Side-chain changes in a minibinder modelled against a Saccharothrix DUF5753 protein

The target, a DUF5753 domain-containing protein from Saccharothrix: MPERVKRFFATEETAAIIRVYQPMLLHGLVQTERYARAVISTNSSLSPIDVERLVRARMARKERLTSDDPPTVHLVVEEHVLRACIGGVEVMREQLEHLADLARRGVVELRVVPTSLGAHPCIGAPLFLVLTPEGGRRPNLVYVETLTDGVFVDEPDRIARYEATMSELLPLALSPSESLSLLGTVIAKL

The starting design, a helical minibinder of 94 residues: MKSKLEEYKKMSDEELEKVMKKVFKEFKKLREAGELNEEKAQELAQQMVELLSLESGDLFKKFREFGSEILSKVDMELFKVYMMEYLDYVEENQ

This is the structural model for those sequences.
């Protein structure tokens, strides 16, 4: 039944709470079209048509952020991610202004890990997401992304380890208001 | 193209898992060789959608496991887009 498959994809994208550690790139949910294109285009094996296909799919997933039932999104972003000029200055300015708008409006909660912090509990970790399903009955899911791979973690002790590590990082990161202030200074210097 | 759904309904869970892996591996092979075109992508998307339409075993969990094992992140993302395009096509022609 095609409907079962469509529901499966919809359920995969319906986490109630999304917590993201971002050591290298901004997560797709907050990417502008031009930032997403710049990132996707680094994969030389993709045809221009498939690049655009992926860009459109990524932009479509963002529609949930402005829906009637948006997820709660917590972003923990390494400071250097905000400074990497992906797509060039104008693309990056647009991207950072979009991120600031989302954070100011409360669509996402942004916490920046300052470079001055040095070593911290997530150092060396790849990007990972902690996904809390709607309804509160199912356990959290953890999804780990590397350059070439993505892996779901479903073993409870491993999930708890990722959750604990992110919880240990949060009080060390800048507050949401401090993070917005830092983002403003980065944008001003572009 | 030609549905394999009735063929899949006769298979054991182990056989379905092997077919699922073959579909992922063929997608990977075509991508690496630069030989993936719309027709081939849609054929593989159809096969995967038909596998996932069955009520056998834990195929959605296996889809996630085998996809992440076999395909790169970007290829998995692309394959899912082709699967959604196939699903939209089926819906529009019902």
């Amino acid at each position: 039944m095609p409907e079962r498959v469509k529901r499966f994809f919809a359920t995969e994208e319906t986490a109630a709470i999304i917590r993201v550690y971002q050591p290298m790139l901004l997560h797709g949910l907050v990417q502008t079209e031009r930032y997403a294109r710049a990132v996707i285009s680094t994969n030389s094996s993709l045809s221009p048509i498939d690049v655009e296909r992926l860009v459109r799919a990524r932009m479509a997933r963002k529609e949930r952020l402005t829906s009637d039932d948006p997820p709660t999104v917590h972003l923990v972003v390494e400071e250097h991610v905000l400074r990497a000029c992906i797509g060039g200055v104008e693309v990056m300015r647009e991207q950072l202004e979009h991120l600031a708008d989302l954070a100011r409006r409360g669509v996402v909660e942004l916490r920046v890990v300052p470079t001055s912090l040095g070593a911290h509990p997530c150092i060396g970790a790849p990007l990972f997401l902690v996904l809390t399903p709607e309804g509160g009955r199912r356990p959290n899911l953890v999804y780990v992304e590397t350059l070439t791979d993505g892996v779901f973690v479903d073993e409870p002790d491993r999930i708890a380890r990722y959750e604990a590590t992110m919880s240990e990082l949060l009080p060390l990161a800048l507050s949401p208001s401090e993070s917005l202030s830092l983002l403003g200074t980065v944008i001003a210097k572009l | 193209m030609k549905s394999k759904l009735e063929e899949y309904k006769k298979m054991s869970d182990e056989e379905l898992e092997k077919v699922m892996k073959k579909v992922f591996k063929e997608f990977k092979k075509l991508r690496e060789a630069g030989e993936l075109n719309e027709e081939k992508a849609q054929e593989l998307a159809q096969q995967m959608v038909e596998l996932l339409s069955l009520e056998s075993g834990d195929l959605f969990k296996k889809f996630r496991e085998f996809g992440s094992e076999i395909l790169s992140k970007v290829d998995m993302e692309l394959f899912k887009v082709y699967m959604m395009e196939y699903l939209d096509y089926v819906e529009e022609n019902q």

The site on the target comprised an N-terminal helix bearing V5, F8 and F9, a second helical surface bearing R53, L54 and R58, and a strand and loop region from Y143 to D154. All structures and binding effects described here, however plausible, were computed rather than measured. Each variant was made from, and compared with, the best design so far, termed the baseline.

The first mutation was M to K at position 84, in binder helix 5, where methionine lay against target F9. It was predicted to render the binder neither more nor less potent, and was not kept. Lysine still touched F9 and formed a salt bridge with target E13, but nearby target R61 may have offset that attraction.

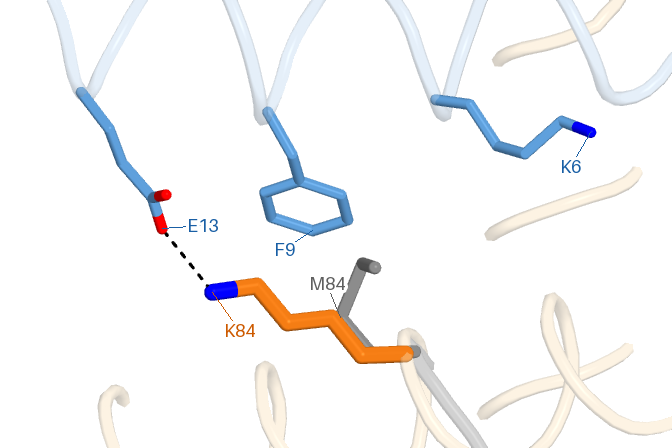
M to K at position 84, with the old side chain gray, the new one orange, and target K6, F9 and E13 blue. Here and below, any dashes link polar atoms that lie close in one sampled model; the text follows the consensus of the predictions, so the two can differ.

The next variant combined that mutation with E to Q at position 65, which had no stable target contact, and V to I at position 74, in helix 5, which touched target L46. Taken together, these were predicted to tighten binding, and all three entered the baseline. Isoleucine reached target I40, N43 and L54, while glutamine remained uninvolved. Since the lysine alone had been neutral, fuller hydrophobic packing at 74 was the likeliest cause, though it was not isolated.

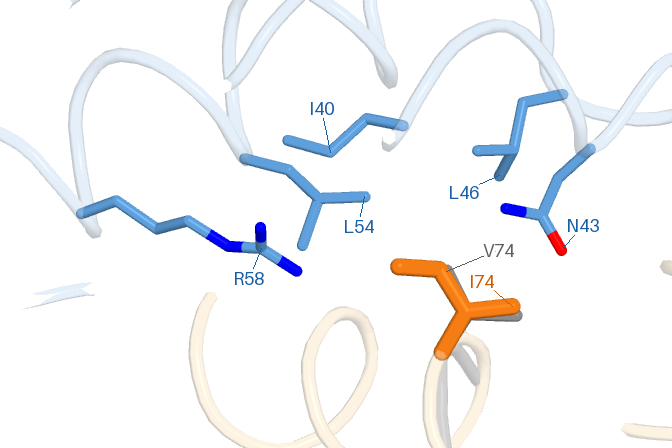
V to I at position 74, with target I40, N43, L46 and L54.

E to Q at position 55, a loop residue grazing target R4, was paired with L to Y at position 87, which nestled among target P2, V5, K6 and F9. Checked in silico, the pair looked like a large downgrade, yielding no reliable complex. Tyrosine may have been too bulky for the space that leucine filled.

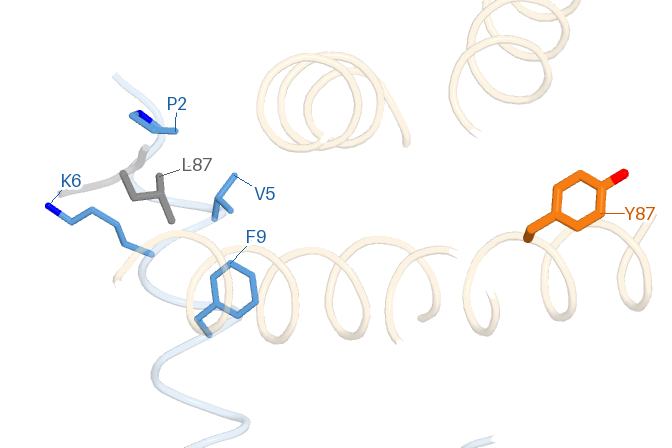
L to Y at position 87, overlaid on the earlier pose, with target P2, V5, K6 and F9.

Consider next S to P at position 72, in the loop before helix 5, where serine brushed target T148. Predicted binding did not change, and serine stayed. Proline made the same marginal contact.

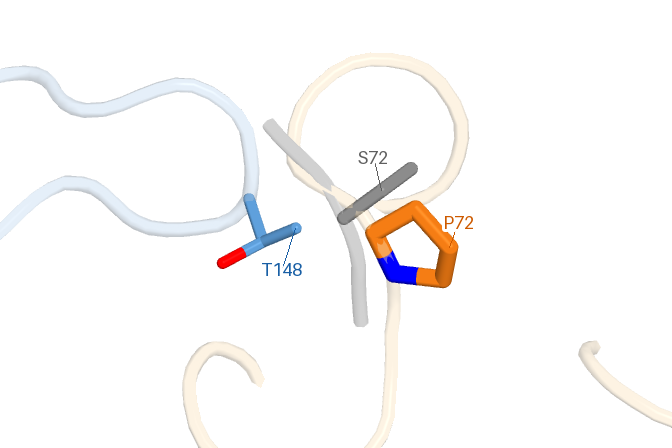
S to P at position 72, with target T148.

I to R at position 74 and L to I at position 78 altered neighbors on helix 5, the former touching target I40, N43 and L54, the latter D50 and L54. They were predicted to render the binder far less potent, and no dependable binding arrangement emerged. Arginine probably suited this hydrophobic patch poorly, although β-branched isoleucine at 78 could also have disturbed the helix.

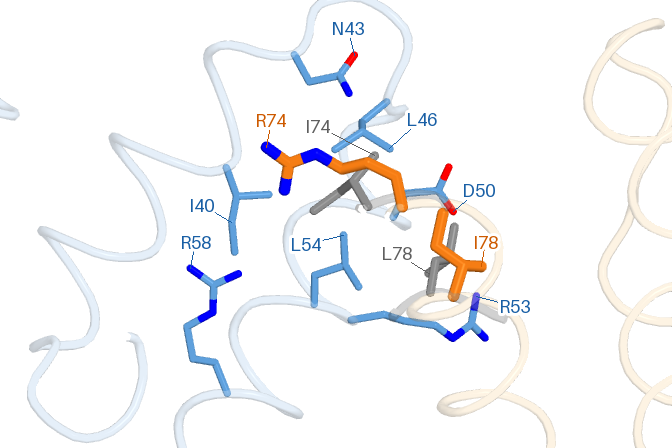
I to R at position 74 and L to I at position 78, with target I40, D50, R53 and L54.

Another variant carried F to I at position 63, V to D at position 81 and K to H at position 84. The old residues touched target F8, target R53, and target F9 and E13, respectively. As a whole, it was expected to bind less tightly than the baseline. Isoleucine retained F8 and aspartate gained a salt bridge with R53, but histidine lost the bridge to E13, and binder Y82 lost its hydrogen bond to target D50. The new charge pair apparently did not compensate.

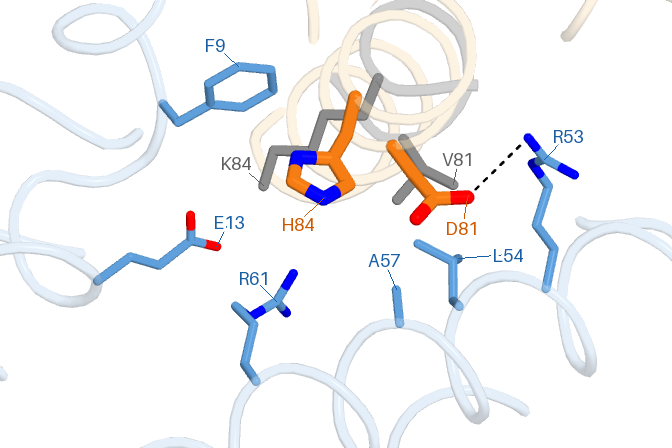
V to D at position 81 and K to H at position 84, with target F9, E13, R53 and A57.

V to L at position 90 enlarged a residue near the end of helix 5 that scarcely reached target P2. In the model, it looked like an even trade and was not retained. Leucine rested against P2, but this peripheral contact seemed to add little.

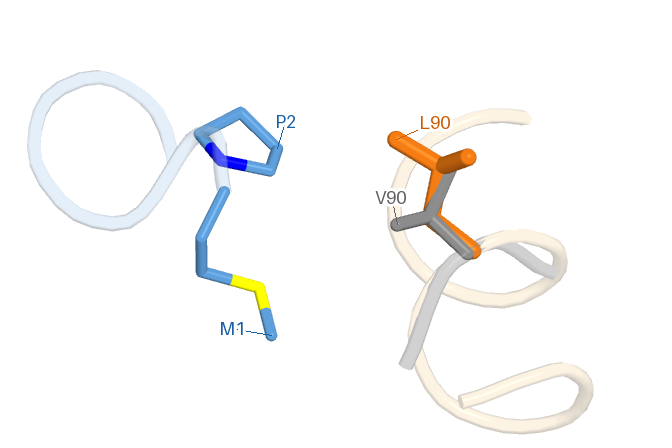
V to L at position 90, with target M1 and P2.

The following variant comprised R to K at position 31, Y to D at position 82 and L to A at position 87. The arginine hydrogen-bonded to target S45, the tyrosine to target D50 and R53, and the leucine lay against the target's N-terminal helix. Predicted binding suffered greatly, with no credible complex. Shortening all three side chains probably weakened several anchors at once.

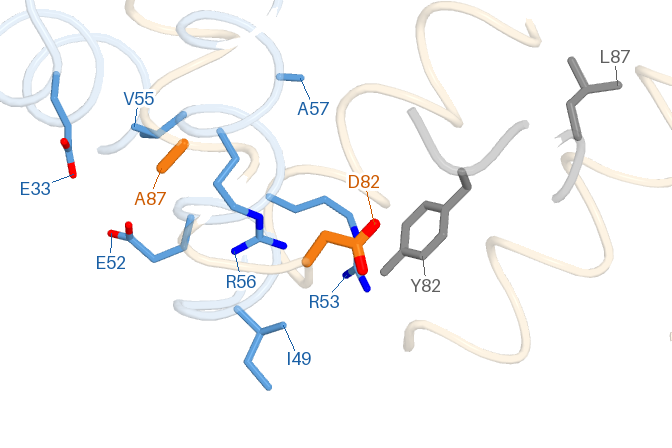
Y to D at position 82 and L to A at position 87, overlaid on the earlier pose, with target I49, R53 and A57.

I to F at position 74 and V to I at position 81 enlarged residues touching target I40, N43 and L54, and target R53, respectively. They were predicted to render the binder less potent. Phenylalanine exchanged L54 for target L46, and isoleucine added target L54 and A57, while binder L78 lost L54. The extra bulk may have disrupted the seating of helix 5.

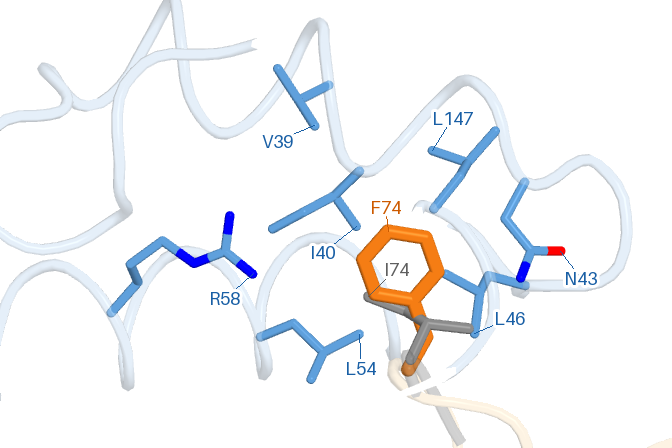
I to F at position 74, with target I40, N43, L46 and L54.

E to V at position 50, which had no lasting target contact, accompanied M to Q at position 83, which lay against target F9. Taken together, they were expected to bind far less tightly than the baseline, and the binder could not be placed reliably. A polar amide may have been a poor partner for the aromatic ring, though valine could also have destabilized helix 3.

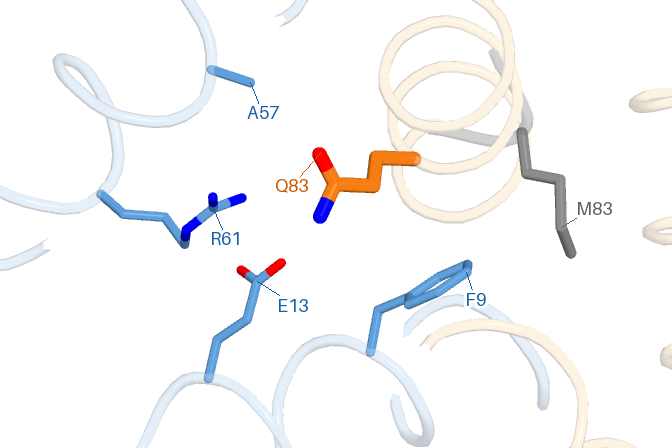
M to Q at position 83, overlaid on the earlier pose, with target F9, E13, A57 and R61.

K to P at position 73 changed the start of helix 5, where lysine formed a salt bridge with target E145 but lay near the like-charged target R58. Checked in silico, it looked like an upgrade and became the baseline. Proline rested on target E145 and D149, binder S72 settled against target T148, and binder S68 gained a backbone hydrogen bond to target G150 and contact with F152. Proline is well tolerated at the start of a helix, and may have fixed the turn while removing a repulsion.

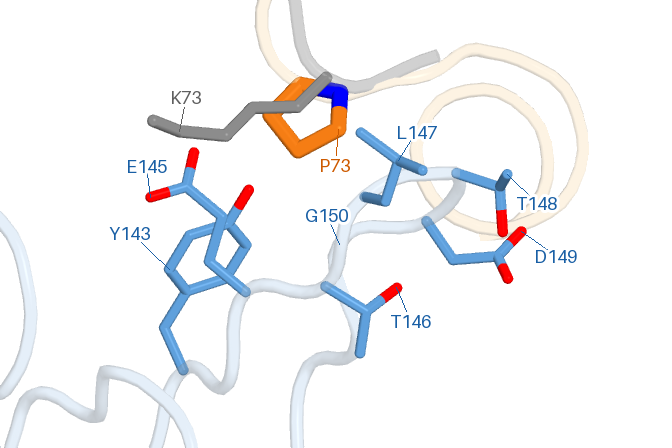
K to P at position 73, with target E145, T148, D149 and G150.

Next came R to F at position 64, E to Q at position 85 and E to N at position 91, whose original residues formed salt bridges with target E12, R53 and K6, respectively. The set hurt predicted binding. Phenylalanine lay against target F8 and E12, glutamine hardly reached R53, and asparagine hydrogen-bonded to K6. These neutral contacts were apparently poor substitutes for the charge pairs.

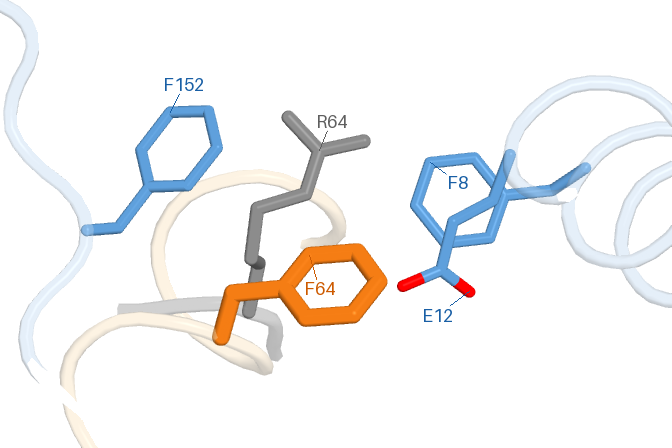
R to F at position 64, with target F8, E12 and F152.

E to Q at position 38 neutralized a helix 3 residue salt-bridged to target R53. It was predicted to leave potency unchanged and was not kept. Glutamine hydrogen-bonded to R53, suggesting that a polar partner sufficed.

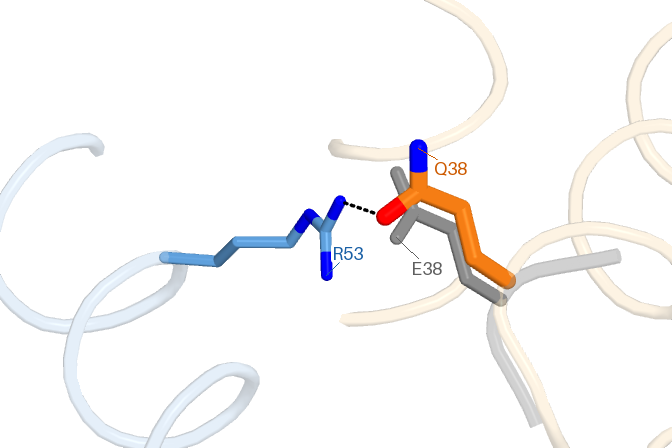
E to Q at position 38, with target R53.

A further variant joined L to S at position 36, F to I at position 60 and E to V at position 85. The leucine skimmed target D50, the phenylalanine covered target R4, V5 and F8, and the glutamate paired with target R53. As a whole, it was expected to bind much less tightly than the baseline. Isoleucine kept only F8, and serine and valine made no stable contact. Lost aromatic packing and the lost salt bridge probably both contributed.

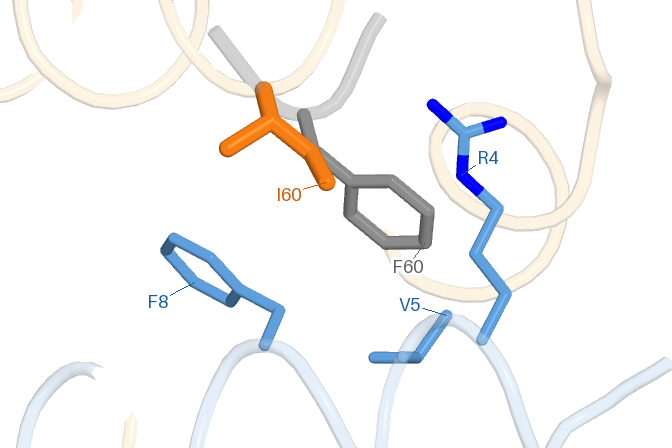
F to I at position 60, with target R4, V5 and F8.

L to H at position 36, at the fringe of target D50, was tried with E to K at position 38, a partner of target R53. Computationally, the pair looked like a downgrade. Histidine hydrogen-bonded to target S47, but lysine placed a positive charge beside R53. Because glutamine had been tolerated at 38, repulsion was a likelier cause than the missing salt bridge.

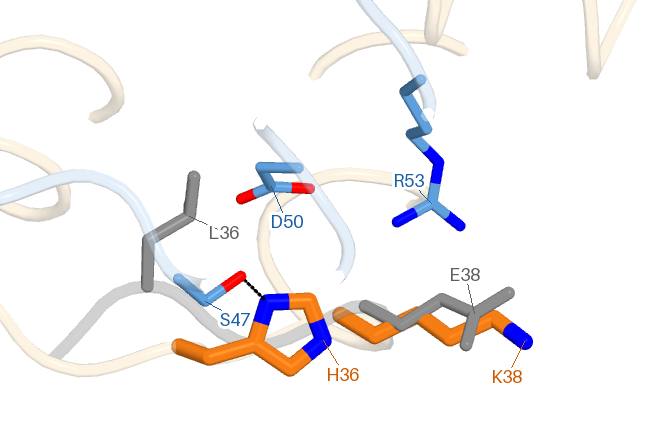
L to H at position 36 and E to K at position 38, with the old binder overlaid on the new pose, beside target S47, D50 and R53.

Consider L to W at position 52 with E to H at position 69. The leucine touched target V5 and hydrogen-bonded through its backbone to target R4, while the glutamate grazed target D149 and G150. Predicted binding did not change, and neither was retained. Tryptophan spread across target V5, F8 and F9, and histidine stayed marginal. The wider packing may have been offset by loss of the backbone bond and of binder K84's contacts with target F9 and E13.

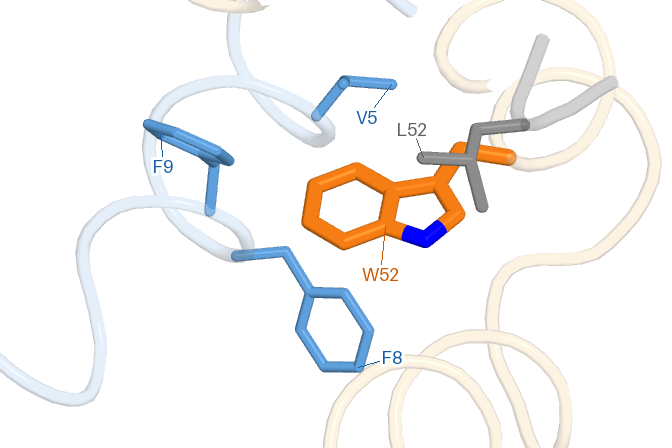
L to W at position 52, with target V5, F8 and F9.

R to K at position 31, F to G at position 60 and P to I at position 73 replaced residues touching target S45 and L46, target R4, V5 and F8, and target E145 and D149, respectively. They were predicted to render the binder far less potent, leaving no trustworthy complex. Glycine removed the ring and tends to destabilize helices, but the other mutations could have shared responsibility.

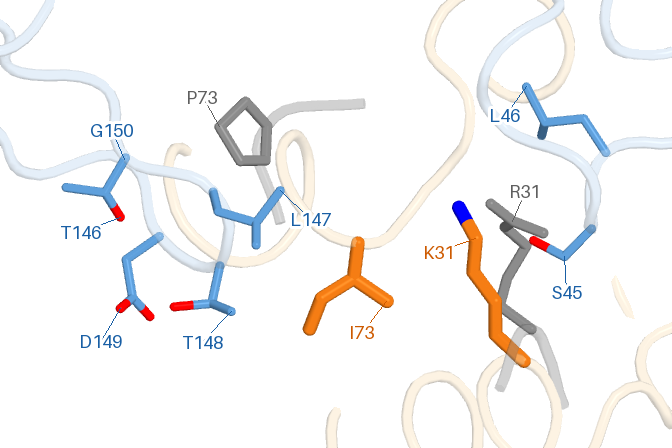
P to I at position 73 and R to K at position 31, overlaid on the earlier pose, with target S45, L46, T148 and D149.

E to K at position 69, in helix 4 at the edge of target D149 and G150, was combined with S to P at position 72, now resting on target T148. Taken together, they were expected to bind more tightly than the baseline, and both were kept. Proline retained T148, and lysine only brushed target T148, D149 and G150, so the contacts did not explain the gain. Proline at 72 had been neutral before P73 was introduced. Consecutive prolines may have stiffened the turn, or lysine may have better suited the acidic D149.

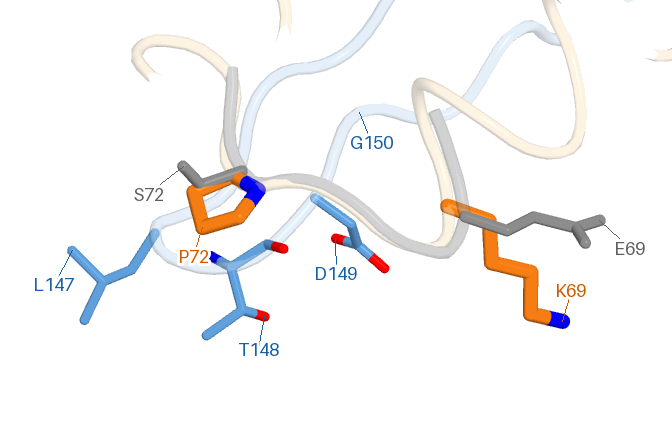
S to P at position 72 and E to K at position 69, with target L147, T148, D149 and G150.

This variant was the best overall, with a confidently modelled interface and predicted binding far better than the starting design's. It carried Q65, K69, P72, P73, I74 and K84.

Its sequence: MKSKLEEYKKMSDEELEKVMKKVFKEFKKLREAGELNEEKAQELAQQMVELLSLESGDLFKKFRQFGSKILPPIDMELFKVYMKEYLDYVEENQ

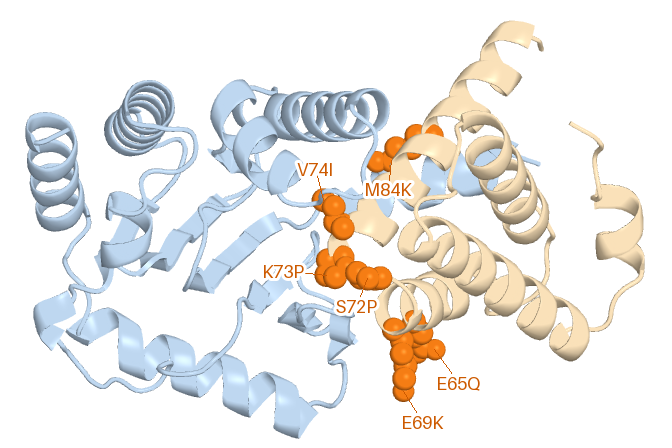
The final complex, with the target pale blue, the binder pale orange, and side chains that differ from the start as orange spheres.

The predictions favored hydrophobic cover for the target's V5, F8 and F9, supplied by binder F60, F63, M83 and L87, and medium-sized aliphatic residues at binder positions 74 and 78 against target L54. They favored a proline-rich turn at binder positions 72 and 73 beside target E145 to D149. Around these, the preferred design kept hydrogen bonds from binder R31 to target S45 and from binder Y82 to target D50 and R53, with binder R64, E77, E85 and E91 facing opposite charges. They disfavored positive charge at 38, arginine or phenylalanine at 74, smaller residues at 60, tyrosine or alanine at 87, and neutralizing several salt bridges together, although each of these was seen only alongside other mutations.